Side-chain replacements in a minibinder against a Streptomyces helix-turn-helix protein

The target is a helix-turn-helix domain-containing protein from Streptomyces, or possibly one domain of it.

Target sequence: MAIASLSPAGPVDDLVTIDEALAFLDQSGHGVSKTTLNRWIARHHIAVTRRGRKNRVSMSDLLIAQRDEMDRMTAG

Starting minibinder: MSQEEKDKILLEEFMEELAEKVRGKSLSEVFKIAFNLFKRFKKAGASGKAQDKFLRFVIEVFEEKRKALQ

Co-folded model of the target and the binder:
């Protein structure tokens, strides 16, 4: 019996921890809380990959989500 | 020099540097390059508005590289 253990392989190898993602966004001048980042991950269906003892996400997935969030805030 | 003039110069310089440095690079390499450039951009005194514009350019670079790898 094959057990399907799925960590979705993203199209890119830019996995970062949640803390690294927060630092990157802060450095960009658009820092967000961890709560907000987790909300983006859920809302945008961003794959979470566990590597070692930490959860990781694609930074490019987060940036695309951030752009969508920024565009929503400026769509007036 | 006005903040607006400084922002324009910094954006032009940093966007050009990013575009040159990411040629032929993987997404993980682009991440490291972009992180360093954000740090330098802020330290050079770019306004929040300019940081928003540079971030949007960085996102386009990531999106382009991601598309090219598919």

All structures here are computer models, and every effect on binding is predicted from them rather than measured.

1. Problem: Binder L55, in helix 3, rests against target S28, H30 and M70. What does L55F do? Solution: The replacement is predicted to be strongly beneficial, and this design becomes the parent, the basis for further replacements. F55 keeps those neighbours and adds target L25, L63 and Q66. The larger ring probably fills a partly hydrophobic hollow that leucine leaves underfilled.

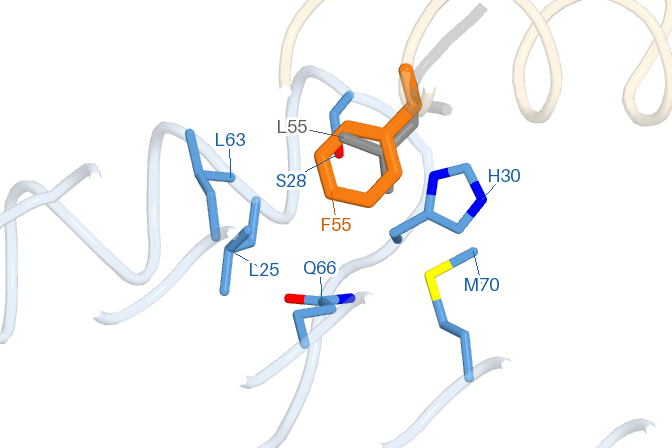
L55F among target L25, S28, H30, L63, Q66 and M70, with the old side chain gray, the new one orange and target residues blue. In every panel, a dashed line is a polar contact in that particular model; the description keeps to bonds found in a majority of the models.

2. Problem: Binder R56 touches target M70 and forms a salt bridge with D71. How does R56Y fare? Solution: The prediction is neutral, so the parent stays. Tyrosine lies against target R67 and M70 and hydrogen-bonds to D71, which may roughly repay the lost charge pair.

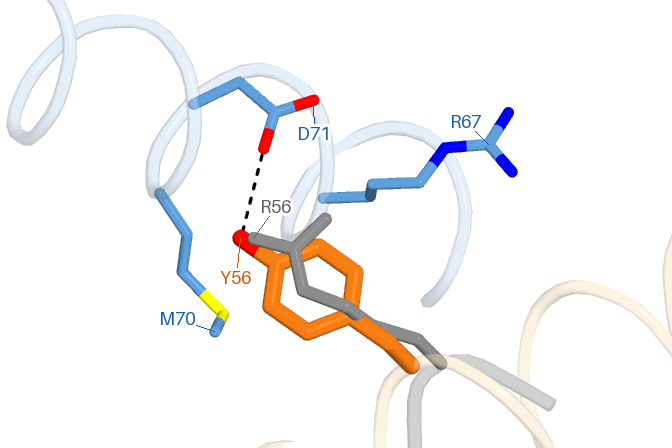
R56Y beside target R67, M70 and D71.

3. Problem: Binder F31, in helix 2, contacts target V16, F24 and M59. Binder Q51 grazes target S28, G29 and H30, while binder R56 meets target M70 and D71. What follows from F31I, Q51M and R56Y? Solution: Together they are predicted to be beneficial, and all enter the parent. I31 trades target V16 for D14, M51 settles against target S28, and Y56 repeats its contacts from design 2. Since R56Y alone is neutral, the gain may involve position 31 or 51, but neither is isolated.

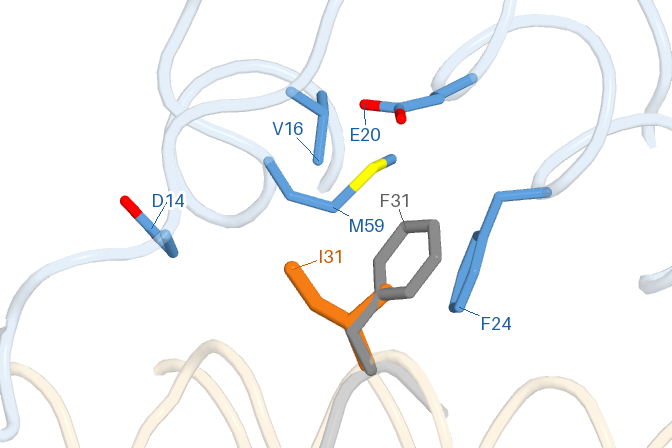
F31I with target D14, V16, E20, F24 and M59.

4. Problem: In helix 2, binder F35 and F38 both cover target F24 and Q27, and F38 also reaches target S28. Binder A46, in a loop, has no stable contact. What about F35M, F38L and A46P? Solution: This design is predicted to be deleterious. M35 and L38 keep their partners and M35 adds target A23, but binder F55 loses target L25. The aromatic rings may cover this patch better, or proline may disturb the loop.

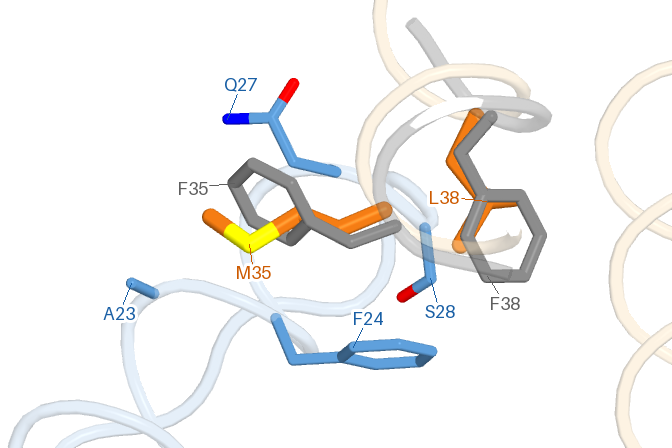
F38L and F35M against target A23, F24, Q27 and S28.

5. Problem: Binder F38 contacts target F24, Q27 and S28, the last shared with binder M51. Binder R66 hydrogen-bonds to target S60 and pairs with D61. How do F38S, M51N and R66N compare? Solution: A strongly deleterious effect is predicted. S38 retains only target S28, N51 hardly reaches the target, and N66 merely touches target S60. These short polar side chains probably sacrifice both buried surface and polar bonds.

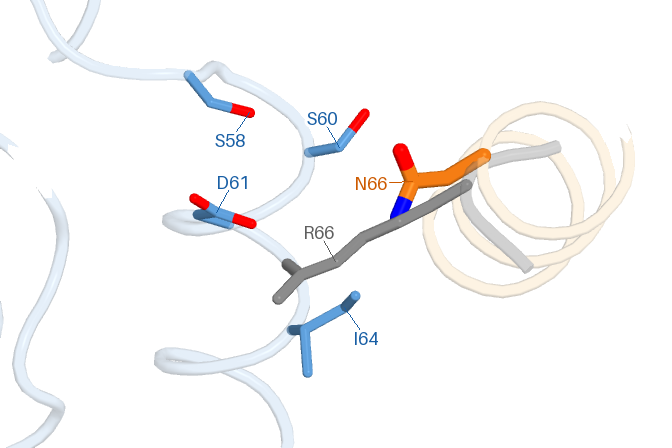
R66N near target S58, S60, D61 and I64.

6. Problem: Binder F38 and K39 share target Q27, binder Y56 hydrogen-bonds to target D71, and binder F62 contacts target F24, S60 and L63. What happens with F38Y, K39Y, Y56H and F62L? Solution: The combination is predicted to be deleterious. The new tyrosines keep the old partners, but H56 lacks the hydrogen bond and L62 reaches only target S60. Binder F55 also loses target L25 and M70, suggesting looser packing along helix 3.

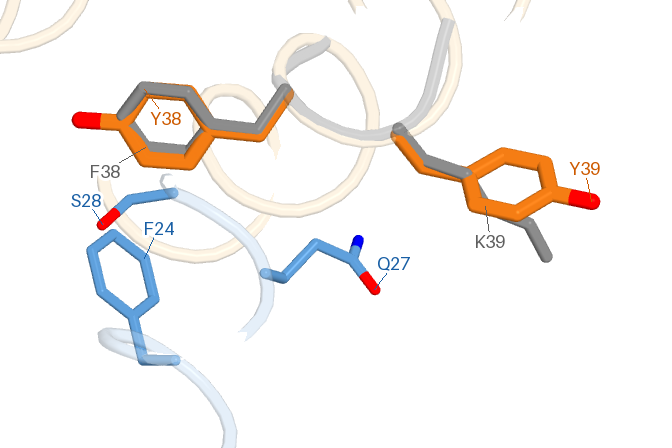
F38Y and K39Y beside target F24, Q27 and S28.

7. Problem: Binder F35 and F38 lie over target F24 and Q27, while binder I59 meets target L63 and R67. What is the effect of F35Y, F38M and I59V? Solution: It is predicted to be deleterious. Every partner is retained, and V59 adds target I64, so the contacts do not explain the decline.

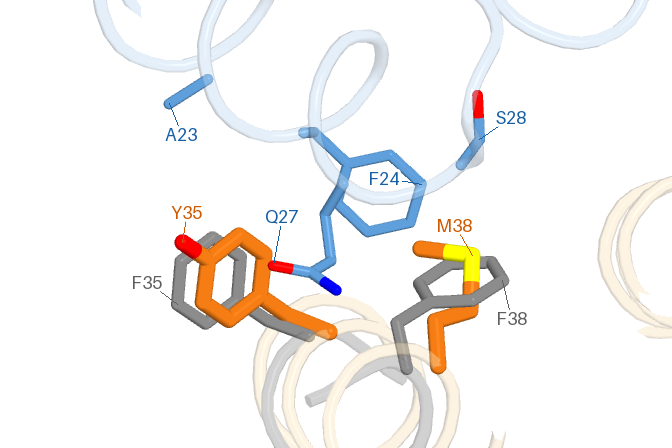
F38M and F35Y with target A23, F24, Q27 and S28.

8. Problem: Binder Y56 bonds to target D71, binder F62 touches target F24, S60 and L63, and binder R66 pairs with target D61. Where do Y56F, F62H and R66K lead? Solution: The predicted result is strongly deleterious. F56 loses the hydrogen bond, H62 loses target F24, and K66 pairs with target D14 instead. The salt bridge from binder E63 to target R67 also disappears. Placing polar histidine in a hydrophobic patch may compound these losses.

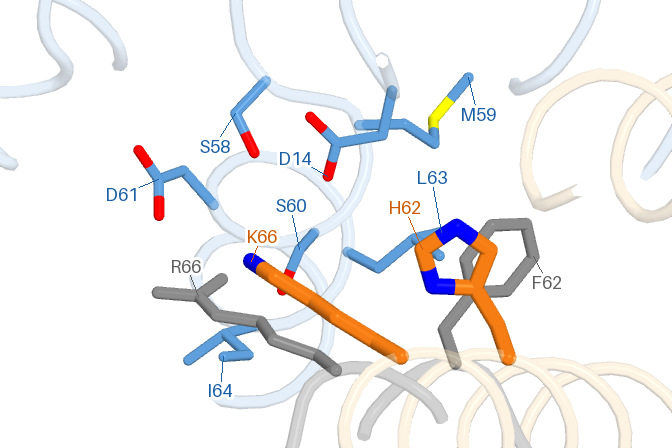
R66K and F62H near target D14, S60, D61 and L63.

9. Problem: Binder Y56 bonds to target D71, binder E63 touches target I64 and pairs with R67, and binder L69 has no lasting contact. What do Y56F, E63M and L69V bring? Solution: They are predicted to be deleterious. F56 and M63 still lie against the target but make neither polar bond, and V69 remains unengaged. Losing both bonds at once may be the cost.

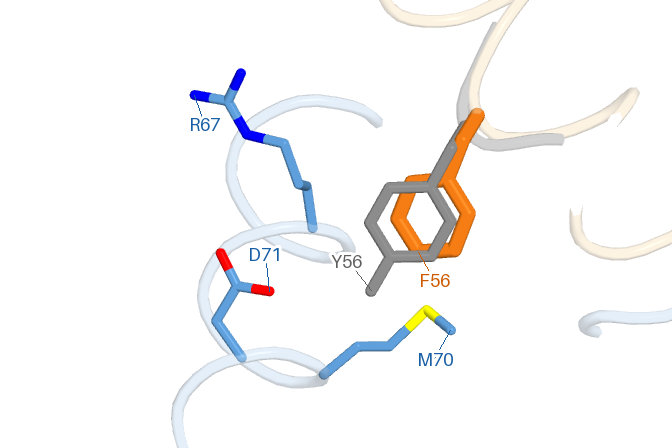
Y56F beside target R67, M70 and D71.

10. Problem: Binder F38 covers target F24, Q27 and S28, binder R66 bonds to target S60 and D61, and binder L69 lacks a regular partner. How about F38T, R66N and L69K? Solution: This set is predicted to be strongly deleterious. Both T38 and binder I31 lose target F24, N66 gives up the polar bonds, and K69 only brushes the target loop around V12. Uncovering target F24 plausibly contributes.

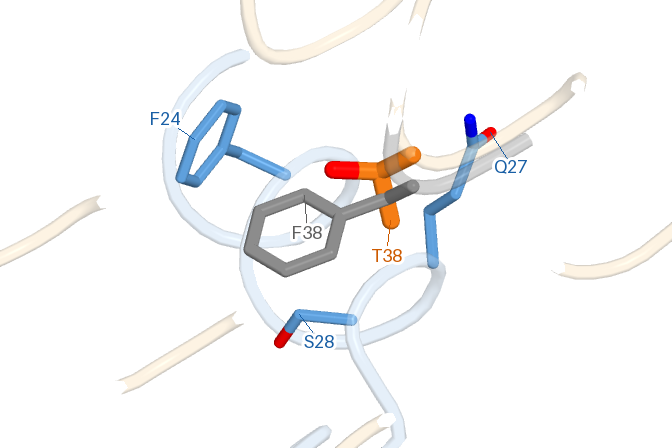
F38T with target F24, Q27 and S28.

11. Problem: Binder M51 touches target S28, binder F55 occupies the hollow by target L25 and L63, and binder R66 bonds to target S60 and D61. What comes of M51F, F55L and R66K? Solution: The prediction is deleterious. F51 keeps target S28 and K66 keeps the salt bridge alone, while L55 reaches only target H30 and M70. An underfilled hollow would agree with design 1.

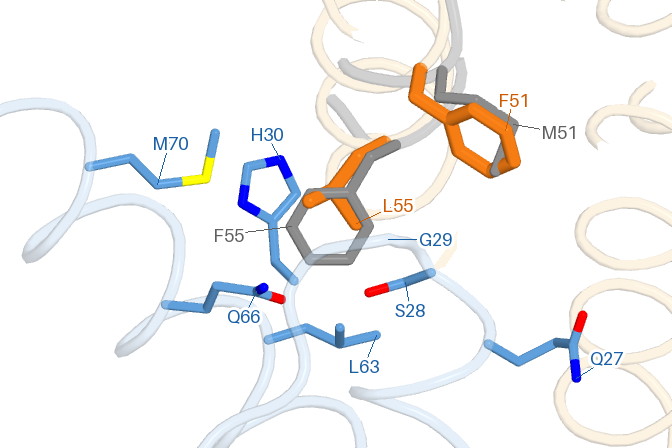
F55L and M51F near target S28, H30, L63, Q66 and M70.

12. Problem: Binder F35 contacts target F24 and Q27, binder F55 fills the hollow, and binder Y56 meets target R67, M70 and D71. How do F35K, F55W and Y56F perform? Solution: They are predicted to be strongly deleterious. W55 gains a hydrogen bond to target Q66 but loses L25, S28 and L63. K35 keeps only target F24, and F56 only target R67. Tryptophan may be too bulky here, though its effect is not separated from the others.

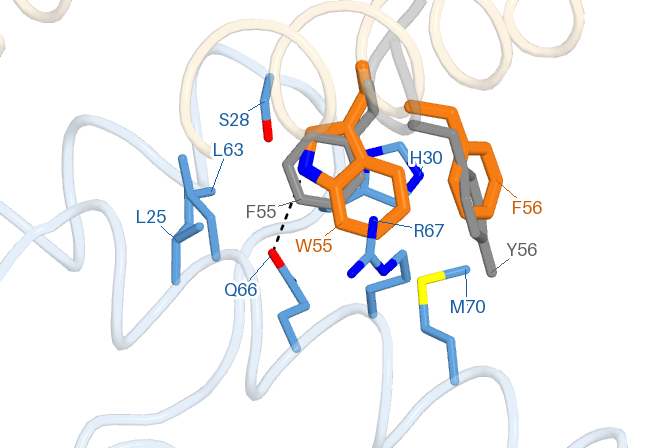
F55W and Y56F among target L25, H30, L63, Q66, R67 and M70.

13. Problem: Binder I31 touches target D14, F24 and M59, binder F55 sits in the hollow, and binder L69 has no stable partner. What do I31F, F55L and L69A do? Solution: The design is predicted to be strongly deleterious. F31 returns from target D14 to V16, A69 stays unengaged, and L55 loses target L25, L63 and Q66. Undoing the replacement from design 1 is the likeliest cause.

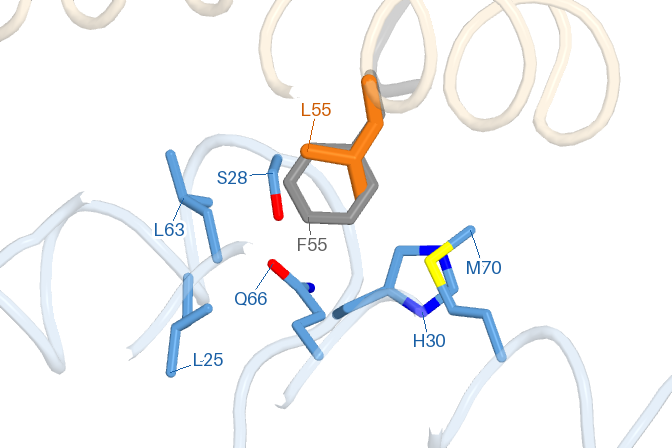
F55L among target L25, S28, H30, L63, Q66 and M70.

14. Problem: Binder E63 lies against target I64 and forms a salt bridge with R67. What does E63V change? Solution: It is predicted to be neutral, and the parent stands. Valine keeps only target I64, while elsewhere binder S28 gains hydrogen bonds to target D13. Either the salt bridge matters little, or those bonds compensate.

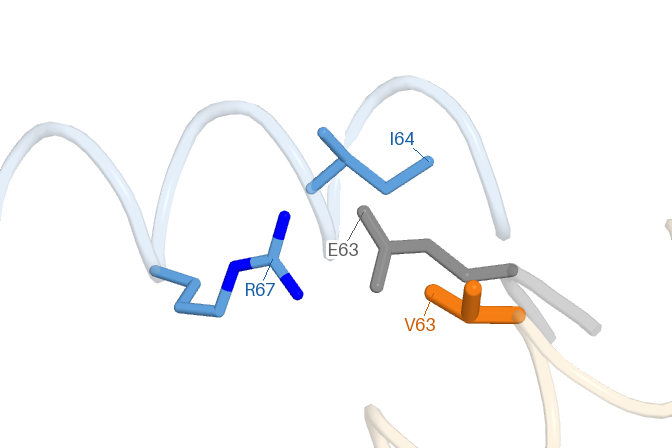
E63V beside target I64 and R67.

15. Problem: Binder L27 touches target V12 and D14, while binder F35 and F62 share target F24. What results from L27F, F35L and F62M? Solution: A strongly deleterious outcome is predicted. F27 adds target S60 and a backbone hydrogen bond to D13, and L35 keeps its partners, but M62 retains only target L63. Binder I31, F38 and E63 also shed contacts, so gains at the target loop apparently cannot offset poorer central packing.

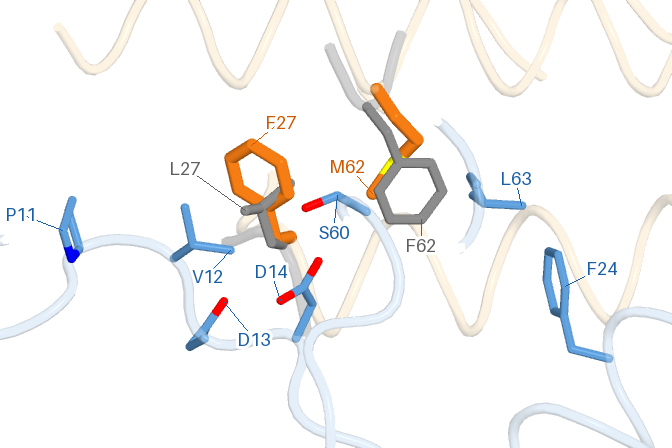
L27F and F62M near target V12, D13, D14, F24, S60 and L63.

16. Problem: Binder L69, near the end of helix 3, makes no consistent target contact. How does L69A fare alone? Solution: The replacement is predicted to be neutral and is not kept. Alanine just skims target A9, suggesting that this edge position contributes little.

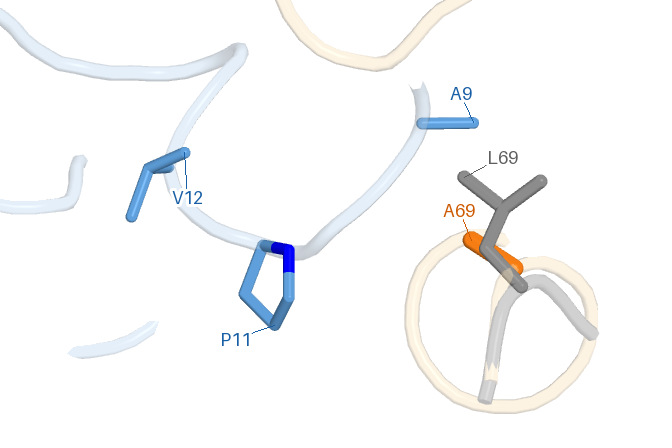
L69A near target A9, P11 and V12.

17. Problem: Binder D52 hydrogen-bonds to target H30, binder R66 bonds to target S60 and D61, and binder E60 and E64 lack stable contacts. What about D52P, E60D, E64K and R66Y? Solution: The set is predicted to be beneficial and makes the new parent. P52 rests on target H30, and Y66 lies against target P11, S60 and D61, hydrogen-bonding to D61. Binder D60 and K64 stay unengaged, while binder K42 gains hydrogen bonds to target Q27. Added packing at both ends of the helix 3 contact surface may help, but no replacement is isolated.

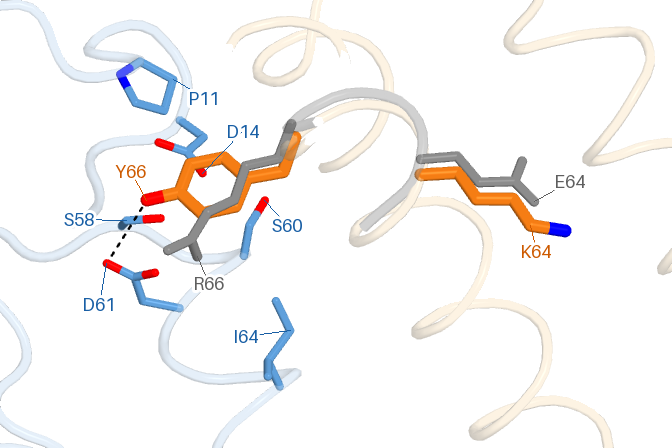
R66Y and E64K with target P11, D14, S60, D61 and I64.

18. Problem: Binder I59 sits against target L63 and R67. What does I59T do? Solution: It is predicted to be deleterious. The partners are unchanged, so contacts alone give no explanation. Smaller, polar threonine probably suits the leucine and the hydrocarbon stem of the arginine less well.

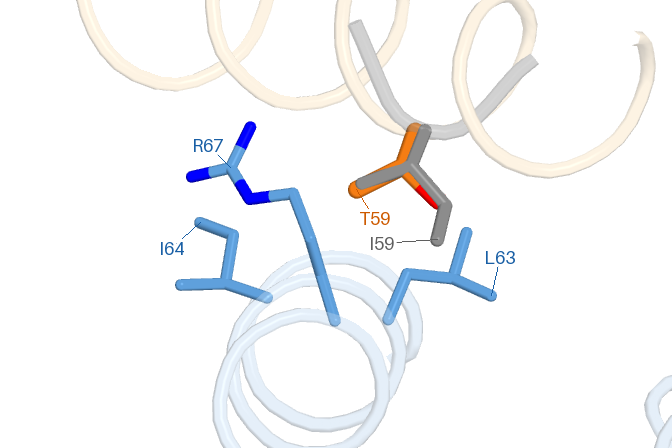
I59T beside target L63, I64 and R67.

19. Problem: Binder I31, F38 and F62 all converge on target F24. What happens with I31W, F38I and F62I? Solution: The combination is predicted to be strongly deleterious. The model yields no reliable bound arrangement, so new contacts cannot be assigned. Adding bulk on one side of target F24 while removing rings on the others may spoil the fit.

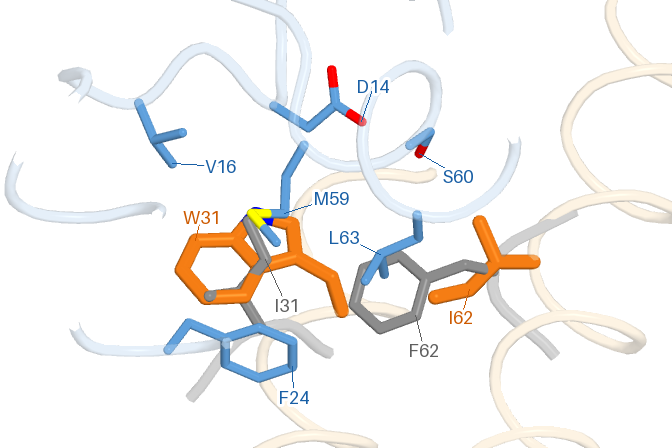
I31W and F62I with target D14, V16, F24, M59, S60 and L63.

Design 17 is the best overall, carrying F31I, Q51M, D52P, L55F, R56Y, E60D, E64K and R66Y. Together these are predicted to be strongly beneficial relative to the start, and the interface is modelled with confidence.

Final minibinder: MSQEEKDKILLEEFMEELAEKVRGKSLSEVIKIAFNLFKRFKKAGASGKAMPKFFYFVIDVFEKKYKALQ

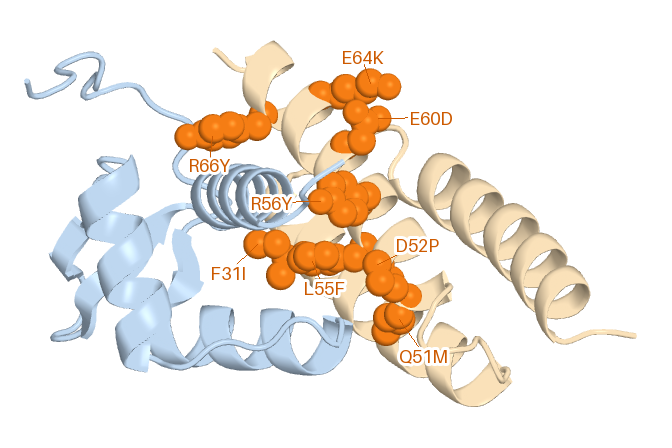
The final complex, with the target pale blue, the binder pale orange and side chains that differ from the start as orange spheres.

The predictions favor a binder with a hydrophobic, largely aromatic face across helices 2 and 3. The clearest preference is phenylalanine at binder position 55, reaching target L25, L63 and Q66. Binder position 59 prefers nonpolar isoleucine to threonine. Around target F24, the favored set is binder I31, F35, F38 and F62, although that evidence comes from combined replacements.

At the rim, the best design uses binder M51 and P52 against target S28 and H30, and binder Y56 and Y66 to combine packing with hydrogen bonds to target D71 and D61. Individual salt bridges appear replaceable, and binder positions 63 and 69 tolerate valine and alanine, respectively. The predictions disfavor designs that put leucine or tryptophan at binder position 55, shrink the rings around target F24, or bring small polar side chains into the hydrophobic centre.